The target is a putative anti-sigma factor antagonist from Ilumatobacter.

Target sequence: MREPSGQLDLEIVVRGEIGHPRAELRVAGEFDRLQVGRFDKAATALSEAIEQLTVDLSRTTIIDSAALGSLVRLRHALDRRGCTLRVVVATPFQETVLRVSGLFDFLGVEVGDRP

Starting binder sequence: MDERFRERMERFLARLRERAEERFREGRLSERQLERIRERIARLGEASERPDSEEQRERFQERFMGDPDAFLEMLIERFRGEDR

Here is the predicted structure of the unmutated complex.
């Protein structure tokens, strides 16, 4: 029996014009070591047929090193397929973590203003 | 106050350096990867001395310092391909 250790909520939005498909993967809740498998599967499935994937972390409450590693692996995978990665953050903590980790430019991070 | 955070940060950074050097000795990192990782560890140490909010320090300690190997693996992956 597997015990739940946290909640990750993933919402997929497919957008874009004909011939320029894009997707947004909205991440909410706890994005940590126990949840990276779910994230990896969703992101991989989306990346096969799109030219840009946006990962929106603005509603993420927890993020750890395993989650950051998952985003890094995703960037490498998307580069091989010619798919652009954008990562959206909304809190000073999220921004600081990505900057001090050296990932801000690498992941194409944008600081969002969330209505 | 900040002294406990600094002590934990110093131990965290020391573990990152030690583990990175072990990977290099095992032939699992190139010299360029090791240098890039060392630079990032140094910049992390410098950033930790800035007057950040207490909340940011506590969240970083809670989420990252307890698993230095995972943080290092993320850094190794970040610099994969730097030898191209």
């Amino acid at each position: 029996m597997r015990e739940p250790s946290g909640q990750l909520d993933l919402e997929i939005v497919v957008r874009g014009e004909i011939g320029h498909p894009r997707a947004e993967l909205r991440v909410a809740g706890e994005f940590d070591r126990l949840q990276v498998g779910r994230f990896d599967k969703a992101a991989t499935a989306l990346s096969e047929a799109i030219e840009q994937l946006t990962v929106d972390l603005s509603r993420t409450t927890i993020i750890d090193s395993a989650a950051l590693g998952s985003l890094v692996r995703l960037r490498h995978a998307l580069d091989r397929r010619g798919c652009t990665l954008r990562v959206v953050v909304a809190t000073p903590f999220q921004e600081t973590v990505l900057r001090v980790s050296g990932l801000f430019d690498f992941l194409g991070v944008e600081v969002g203003d969330r209505p | 106050m900040d002294e406990r955070f600094r002590e934990r940060m110093e131990r965290f950074l020391a573990r990152l350096r030690e583990r990175a050097e072990e990977r290099f000795r095992e032939g699992r990192l190139s010299e360029r990867q090791l240098e890039r990782i060392r630079e990032r560890i140094a910049r992390l140490g410098e950033a930790s001395e800035r007057p950040d909010s207490e909340e940011q320090r506590e969240r970083f300690q809670e989420r990252f310092m307890g698993d230095p190997d995972a943080f290092l693996e993320m850094l190794i992956e970040r610099f994969r391909g730097e030898d191209r």

All structures here are computed rather than measured, so read every effect on binding as a prediction.

## Variant 1: R40N/F71Y

R40N/F71Y is predicted to stabilize the complex relative to the starting binder. In binder helix 2, R40 rests against target G102, whereas the shorter asparagine hydrogen-bonds to the backbone of target S101. In helix 4, tyrosine keeps the phenylalanine's contact with target S65. Binder A47 and Q56 also gain contacts with target V100 and P92, respectively. The new hydrogen bond may help, but neither swap is tested alone. This becomes the working design.

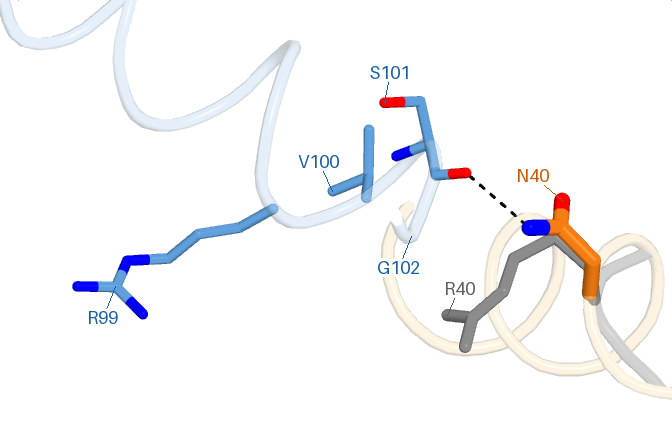
R40N beside target R99, V100, S101 and G102, with the old side chain gray, the new one orange and target residues blue. Only one of the repeated predictions is pictured each time, with dashes for its possible hydrogen bonds; the text counts only contacts that most of the models share.

## Variant 2: N40T/D67W/A70Q

The predicted effect of N40T/D67W/A70Q is strongly negative. In the working design, N40 bonds to target S101, loop residue D67 forms a salt bridge with target R33, and A70 grazes target S65. Tryptophan cannot keep that charge pair, but the variant has no reliable placement, so the cause is uncertain.

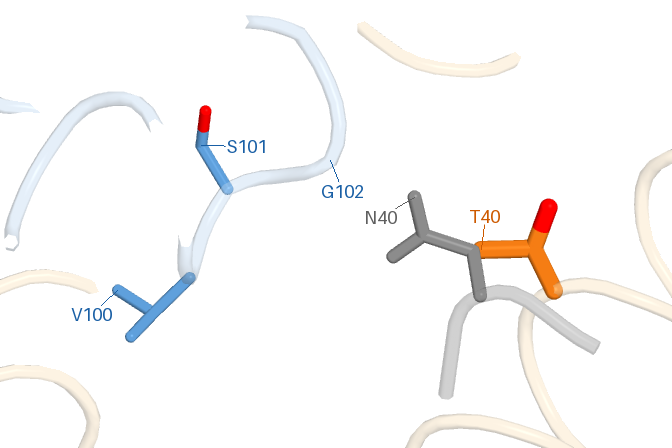
N40T near target V100, S101 and G102.

## Variant 3: L44V/F64H/D67P

L44V/F64H/D67P is expected to be a much weaker binder. Before the swaps, binder L44 touches target V100, and F64 in helix 3 nestles among target D64, S65, L68 and V97. Smaller or more polar side chains could loosen this packing, and proline cannot form D67's salt bridge. The new contacts cannot be modeled with confidence.

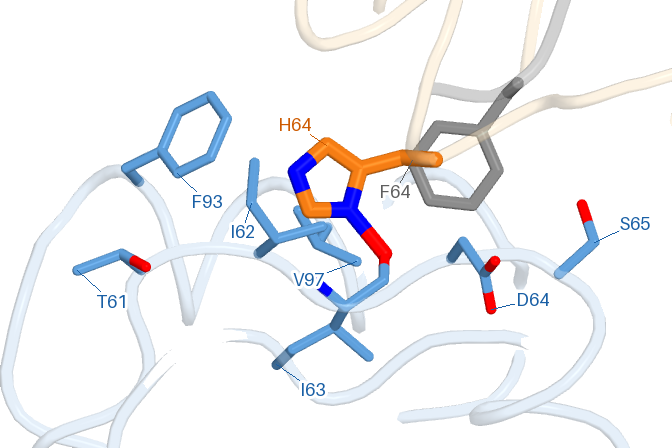
F64H with target T61 through S65, F93 and V97.

## Variant 4: A47E/F64V/R78E

A47E/F64V/R78E is predicted to destabilize the complex greatly. It adds a charge where binder A47 meets nonpolar target V100, removes the F64 ring, and reverses the charge where R78 in helix 4 lies against target L103 and F106. Each could spoil hydrophobic contact, although the uncertain binding mode leaves this an inference.

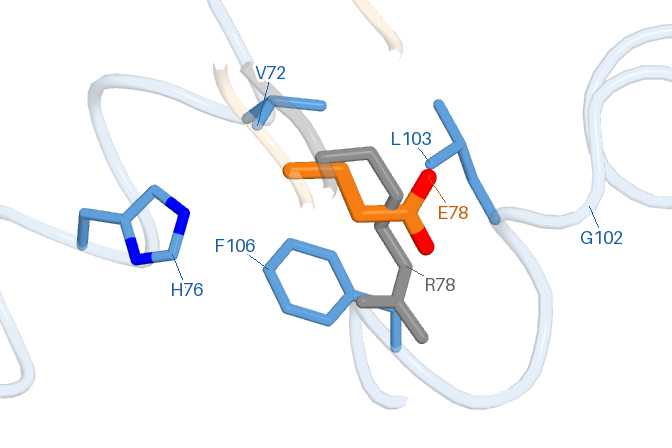
R78E near target V72, H76, G102, L103 and F106.

## Variant 5: Q56T/Y71H

For Q56T/Y71H, the predicted effect is large and negative. Q56 in binder helix 3 contacts target P92 and hydrogen-bonds to T96, while the shorter threonine only brushes target F93 and T96. Binder H71 stays against target S65 and adds a hydrogen bond, but binder F64 loses touch with that serine. The added bond apparently does not offset the losses.

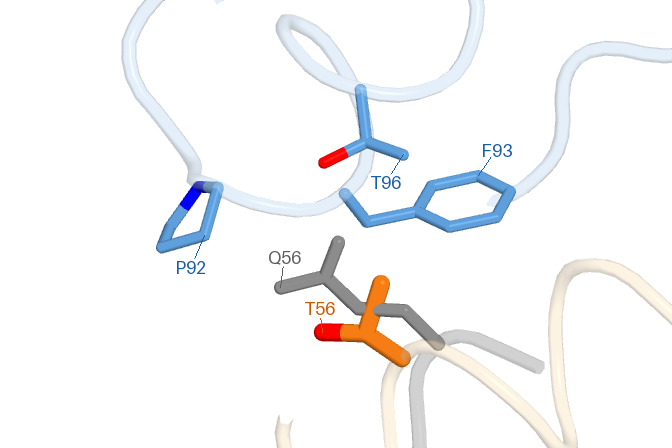
Q56T beside target P92, F93 and T96.

## Variant 6: R59P/M74H

A much weaker binder is expected from R59P/M74H. Binder R59 normally hydrogen-bonds to the backbone of target T61 and leans on F93, while binder M74 covers target L68, G69 and L103. Proline may disrupt helix 3, and histidine may suit the methionine's oily patch poorly. No dependable model of the complex separates these possibilities.

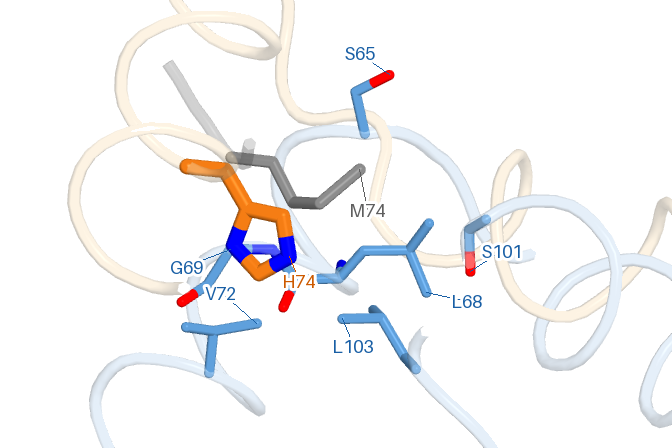
M74H, overlaid on the earlier design's pose, near target L68, G69, V72 and L103.

## Variant 7: L75F/E77S

L75F/E77S is predicted to destabilize the complex sharply. Both swaps are in binder helix 4, where L75 skims target S101 and E77 lies along target V72, R73 and H76, with a backbone hydrogen bond to H76. Phenylalanine adds bulk and serine shortens the reach, but the variant's position is too uncertain for contacts to explain the result.

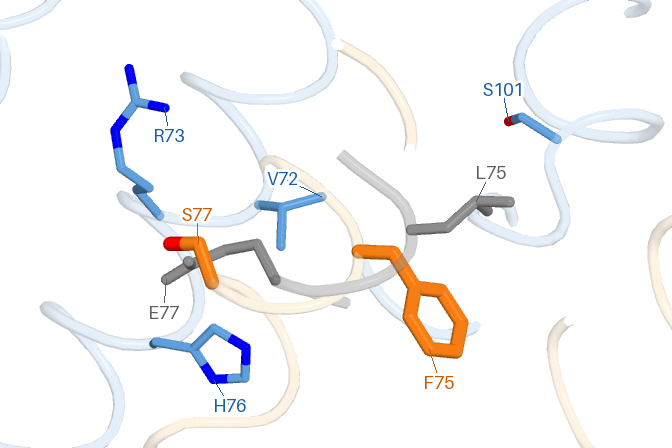
L75F/E77S, overlaid on the earlier design's pose, with target V72, R73, H76 and S101.

## Variant 8: R59W/E77F

The predicted effect of R59W/E77F is negative. Binder W59 trades the backbone bond at target T61 for one at I63 and spreads across target F93, V97 and V100. Binder F77 keeps target R73 and the bond to H76, but leaves V72. Among other shifts, binder F64 loses target D64 and S65, so the added aromatic packing may come at the expense of the existing fit.

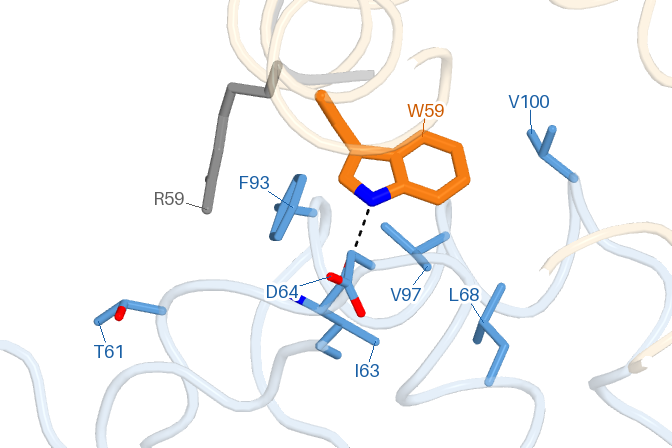
R59W among target T61, I63, F93, V97 and V100.

## Variant 9: D67M/E77L

D67M/E77L is expected to bind much more weakly. Binder M67 touches target R33 and D64 but cannot form the salt bridge. Binder L77 retains target V72 and the backbone bond to H76, while losing R73. Both swaps remove a negative charge near a target arginine, a plausible shared cost.

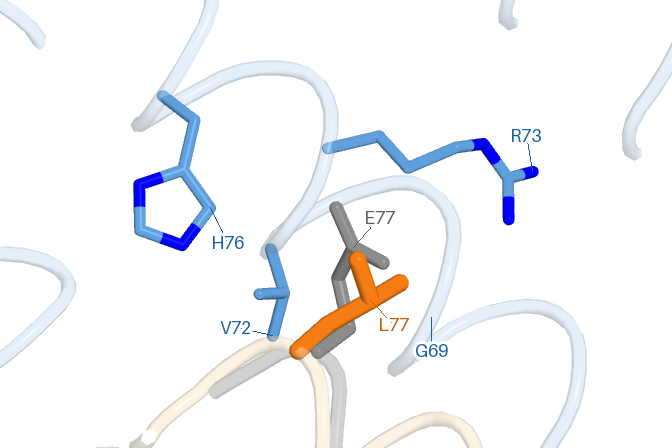
E77L beside target G69, V72, R73 and H76.

## Variant 10: A47G/F60Y

A47G/F60Y is predicted to destabilize the complex. Binder Y60 settles against target F93, V97 and V100, a patch that phenylalanine hardly reaches. However, binder G47 nearly loses target V100, and binder Q56 loses its hydrogen bond to target T96. Glycine may also loosen helix 2, and together these costs could outweigh the extra packing.

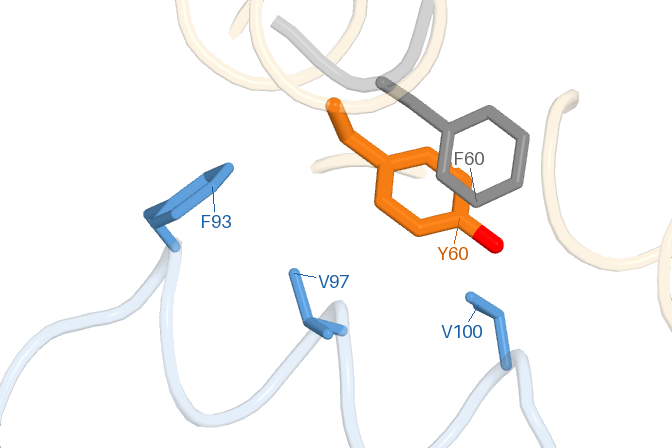
F60Y with target F93, V97 and V100.

## Variant 11: R59F/Y71L/R78M

R59F/Y71L/R78M has a strongly negative predicted effect. The binder gives up the arginine that bonds to target T61, the ring against target S65, and the arginine over target L103 and F106. All the replacements are hydrophobic, but the variant cannot be placed reliably, and no single swap can be blamed.

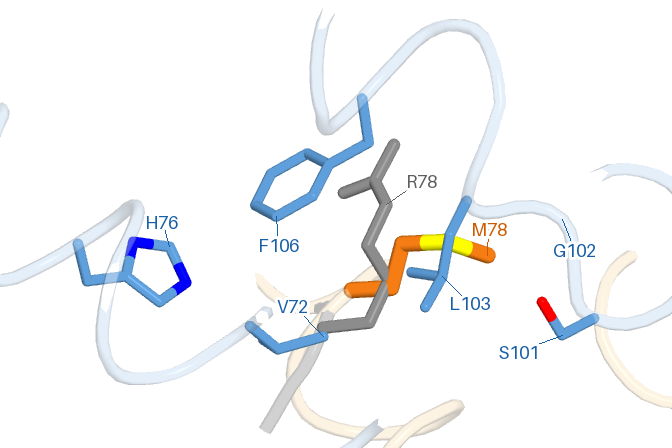
R78M near target V72, H76, L103 and F106.

## Variant 12: Q56E/D67P/L75Q

With Q56E/D67P/L75Q, the binder is expected to be far weaker. Its E56 makes no lasting target contact, and P67 replaces the salt bridge with a glancing touch on target R33. Binder Q75 bonds to the backbone of target S101, but N40 loses its own bond there. Binder R43 and R63 likewise take over from L44 and R59 at target V100 and T61, suggesting a shifted, less favorable fit.

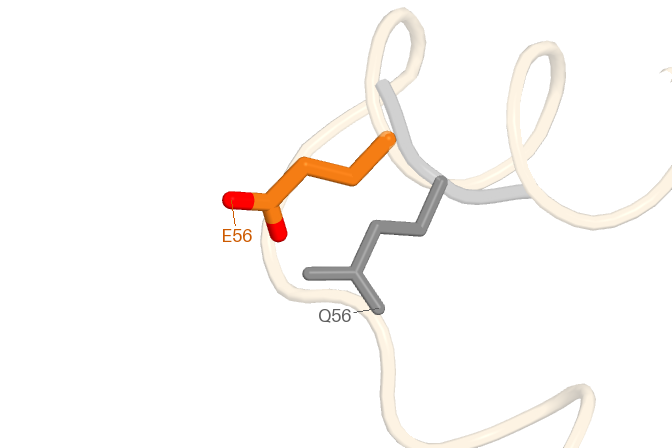
Q56E, with the old binder overlaid on the new pose and no target residue near enough to draw.

## Variant 13: Q56I/Y71T

Q56I/Y71T is predicted to destabilize the complex substantially. Binder I56 touches target P92 and T96, but its side chain cannot hydrogen-bond. Binder T71 makes the opposite trade, bonding to target S65 while giving up the ring's packing. Losing the amide, the ring or both could account for the result.

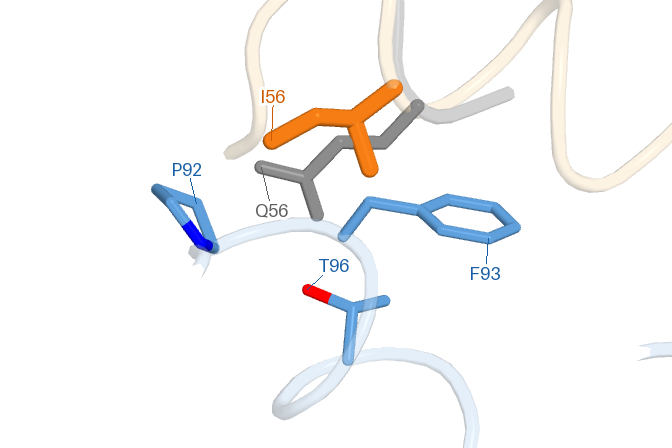
Q56I beside target P92, F93 and T96.

## Variant 14: R43D/R50E/P51L

R43D/R50E/P51L is expected to be a stronger binder. None of the original residues touches the target steadily, and neither does D43. Now E50 in binder helix 2 lies against target V100, and L51 in the adjoining loop meets target T96. Binder F64 gains target I63, while Q56 leaves target P92. A broader interface may explain the gain, though the added negative charge or the loss of proline could contribute. All three swaps enter the working design.

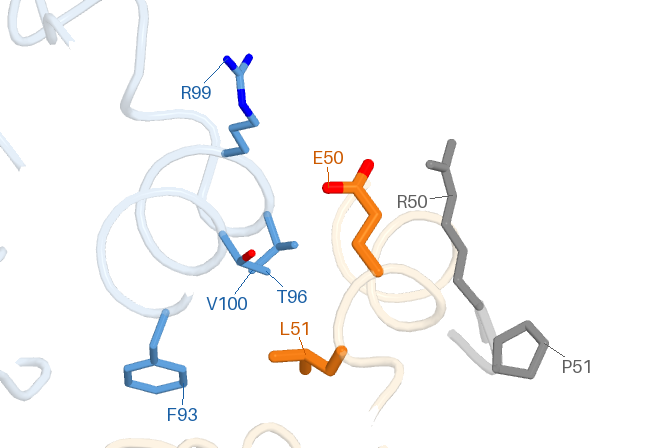
R50E/P51L, with the old binder overlaid on the new pose, near target F93, T96, R99 and V100.

## Variant 15: L51A/Y71E

Against the new working design, the predicted effect of L51A/Y71E is strongly negative. Binder A51 no longer reaches target T96, and E50 loses target V100. Binder E71 touches and hydrogen-bonds to target S65, while R63 moves from target I62 to L68 and S101. The loss could reflect the receding interface edge, the missing ring or both.

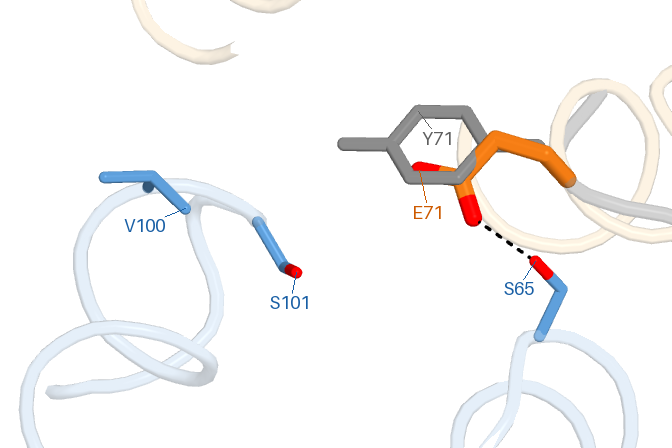
Y71E with target S65, V100 and S101.

## Variant 16: R63L/E77S

R63L/E77S leaves predicted binding about unchanged. In binder helix 3, L63 keeps target I62 and exchanges D64 for F93. Binder S77 loses target V72 and R73 but preserves the backbone bond to H76. Neither long, charged side chain seems essential here, although the swaps could offset each other. The working design stays as it is.

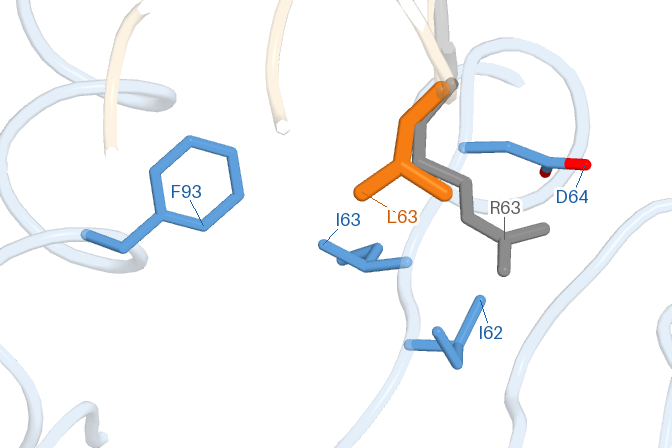
R63L near target I62, I63, D64 and F93.

## Variant 17: E50F/R59W

E50F/R59W is predicted to destabilize the complex severely. Binder F50 leaves target V100 and only grazes T96. Binder W59 contacts target I63, F93 and V97 but lacks arginine's bond to T61, and binder F64 loses target I63. As in variant 8, tryptophan coincides with reduced F64 packing, which may indicate crowding.

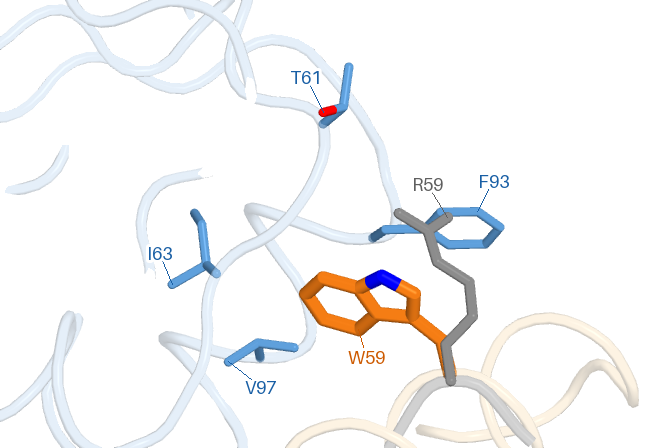
R59W beside target T61, I63, F93 and V97.

## The final design

The best design overall is variant 14, which carries R40N/R43D/R50E/P51L/F71Y relative to the start. It is expected to be a much stronger binder than the starting design, and its interface is modeled with confidence.

Final binder sequence: MDERFRERMERFLARLRERAEERFREGRLSERQLERIRENIADLGEASEELDSEEQRERFQERFMGDPDAYLEMLIERFRGEDR

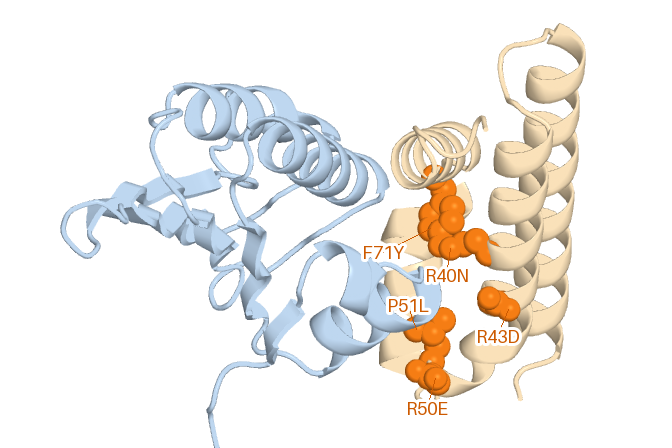
The final complex, with the target pale blue, the binder pale orange and side chains that differ from the start as orange spheres.

## What this target wants

The predictions favor a hydrophobic center bordered by hydrogen bonds to the target backbone. Since swaps always come in groups, each position's preference is an inference.

At the center, the binder's aromatic F64 covers target I63 through S65, L68 and V97, and its flexible, nonpolar M74 covers target L68, G69 and L103. A ring at binder position 71 suits target S65, and the long R78 side chain spans target L103 and F106. Binder L44, A47 and E50 gather around target V100, with L51 extending the surface to target T96. Hydrogen-bonding side chains are favored at binder N40 and R59, which reach the backbone of target S101 and T61.

Binder positions 63 and 77 tolerate leucine and serine as a pair. Keeping binder D67 is prudent, because every variant replacing it is predicted to be much weaker, though its salt bridge is not among the final contacts.

The predictions argue against shrinking the binder's hydrophobic contacts, introducing proline or glycine into its helices, or replacing R59 with an aromatic residue. They also disfavor trading Y71 for a smaller polar side chain, even one that hydrogen-bonds to target S65.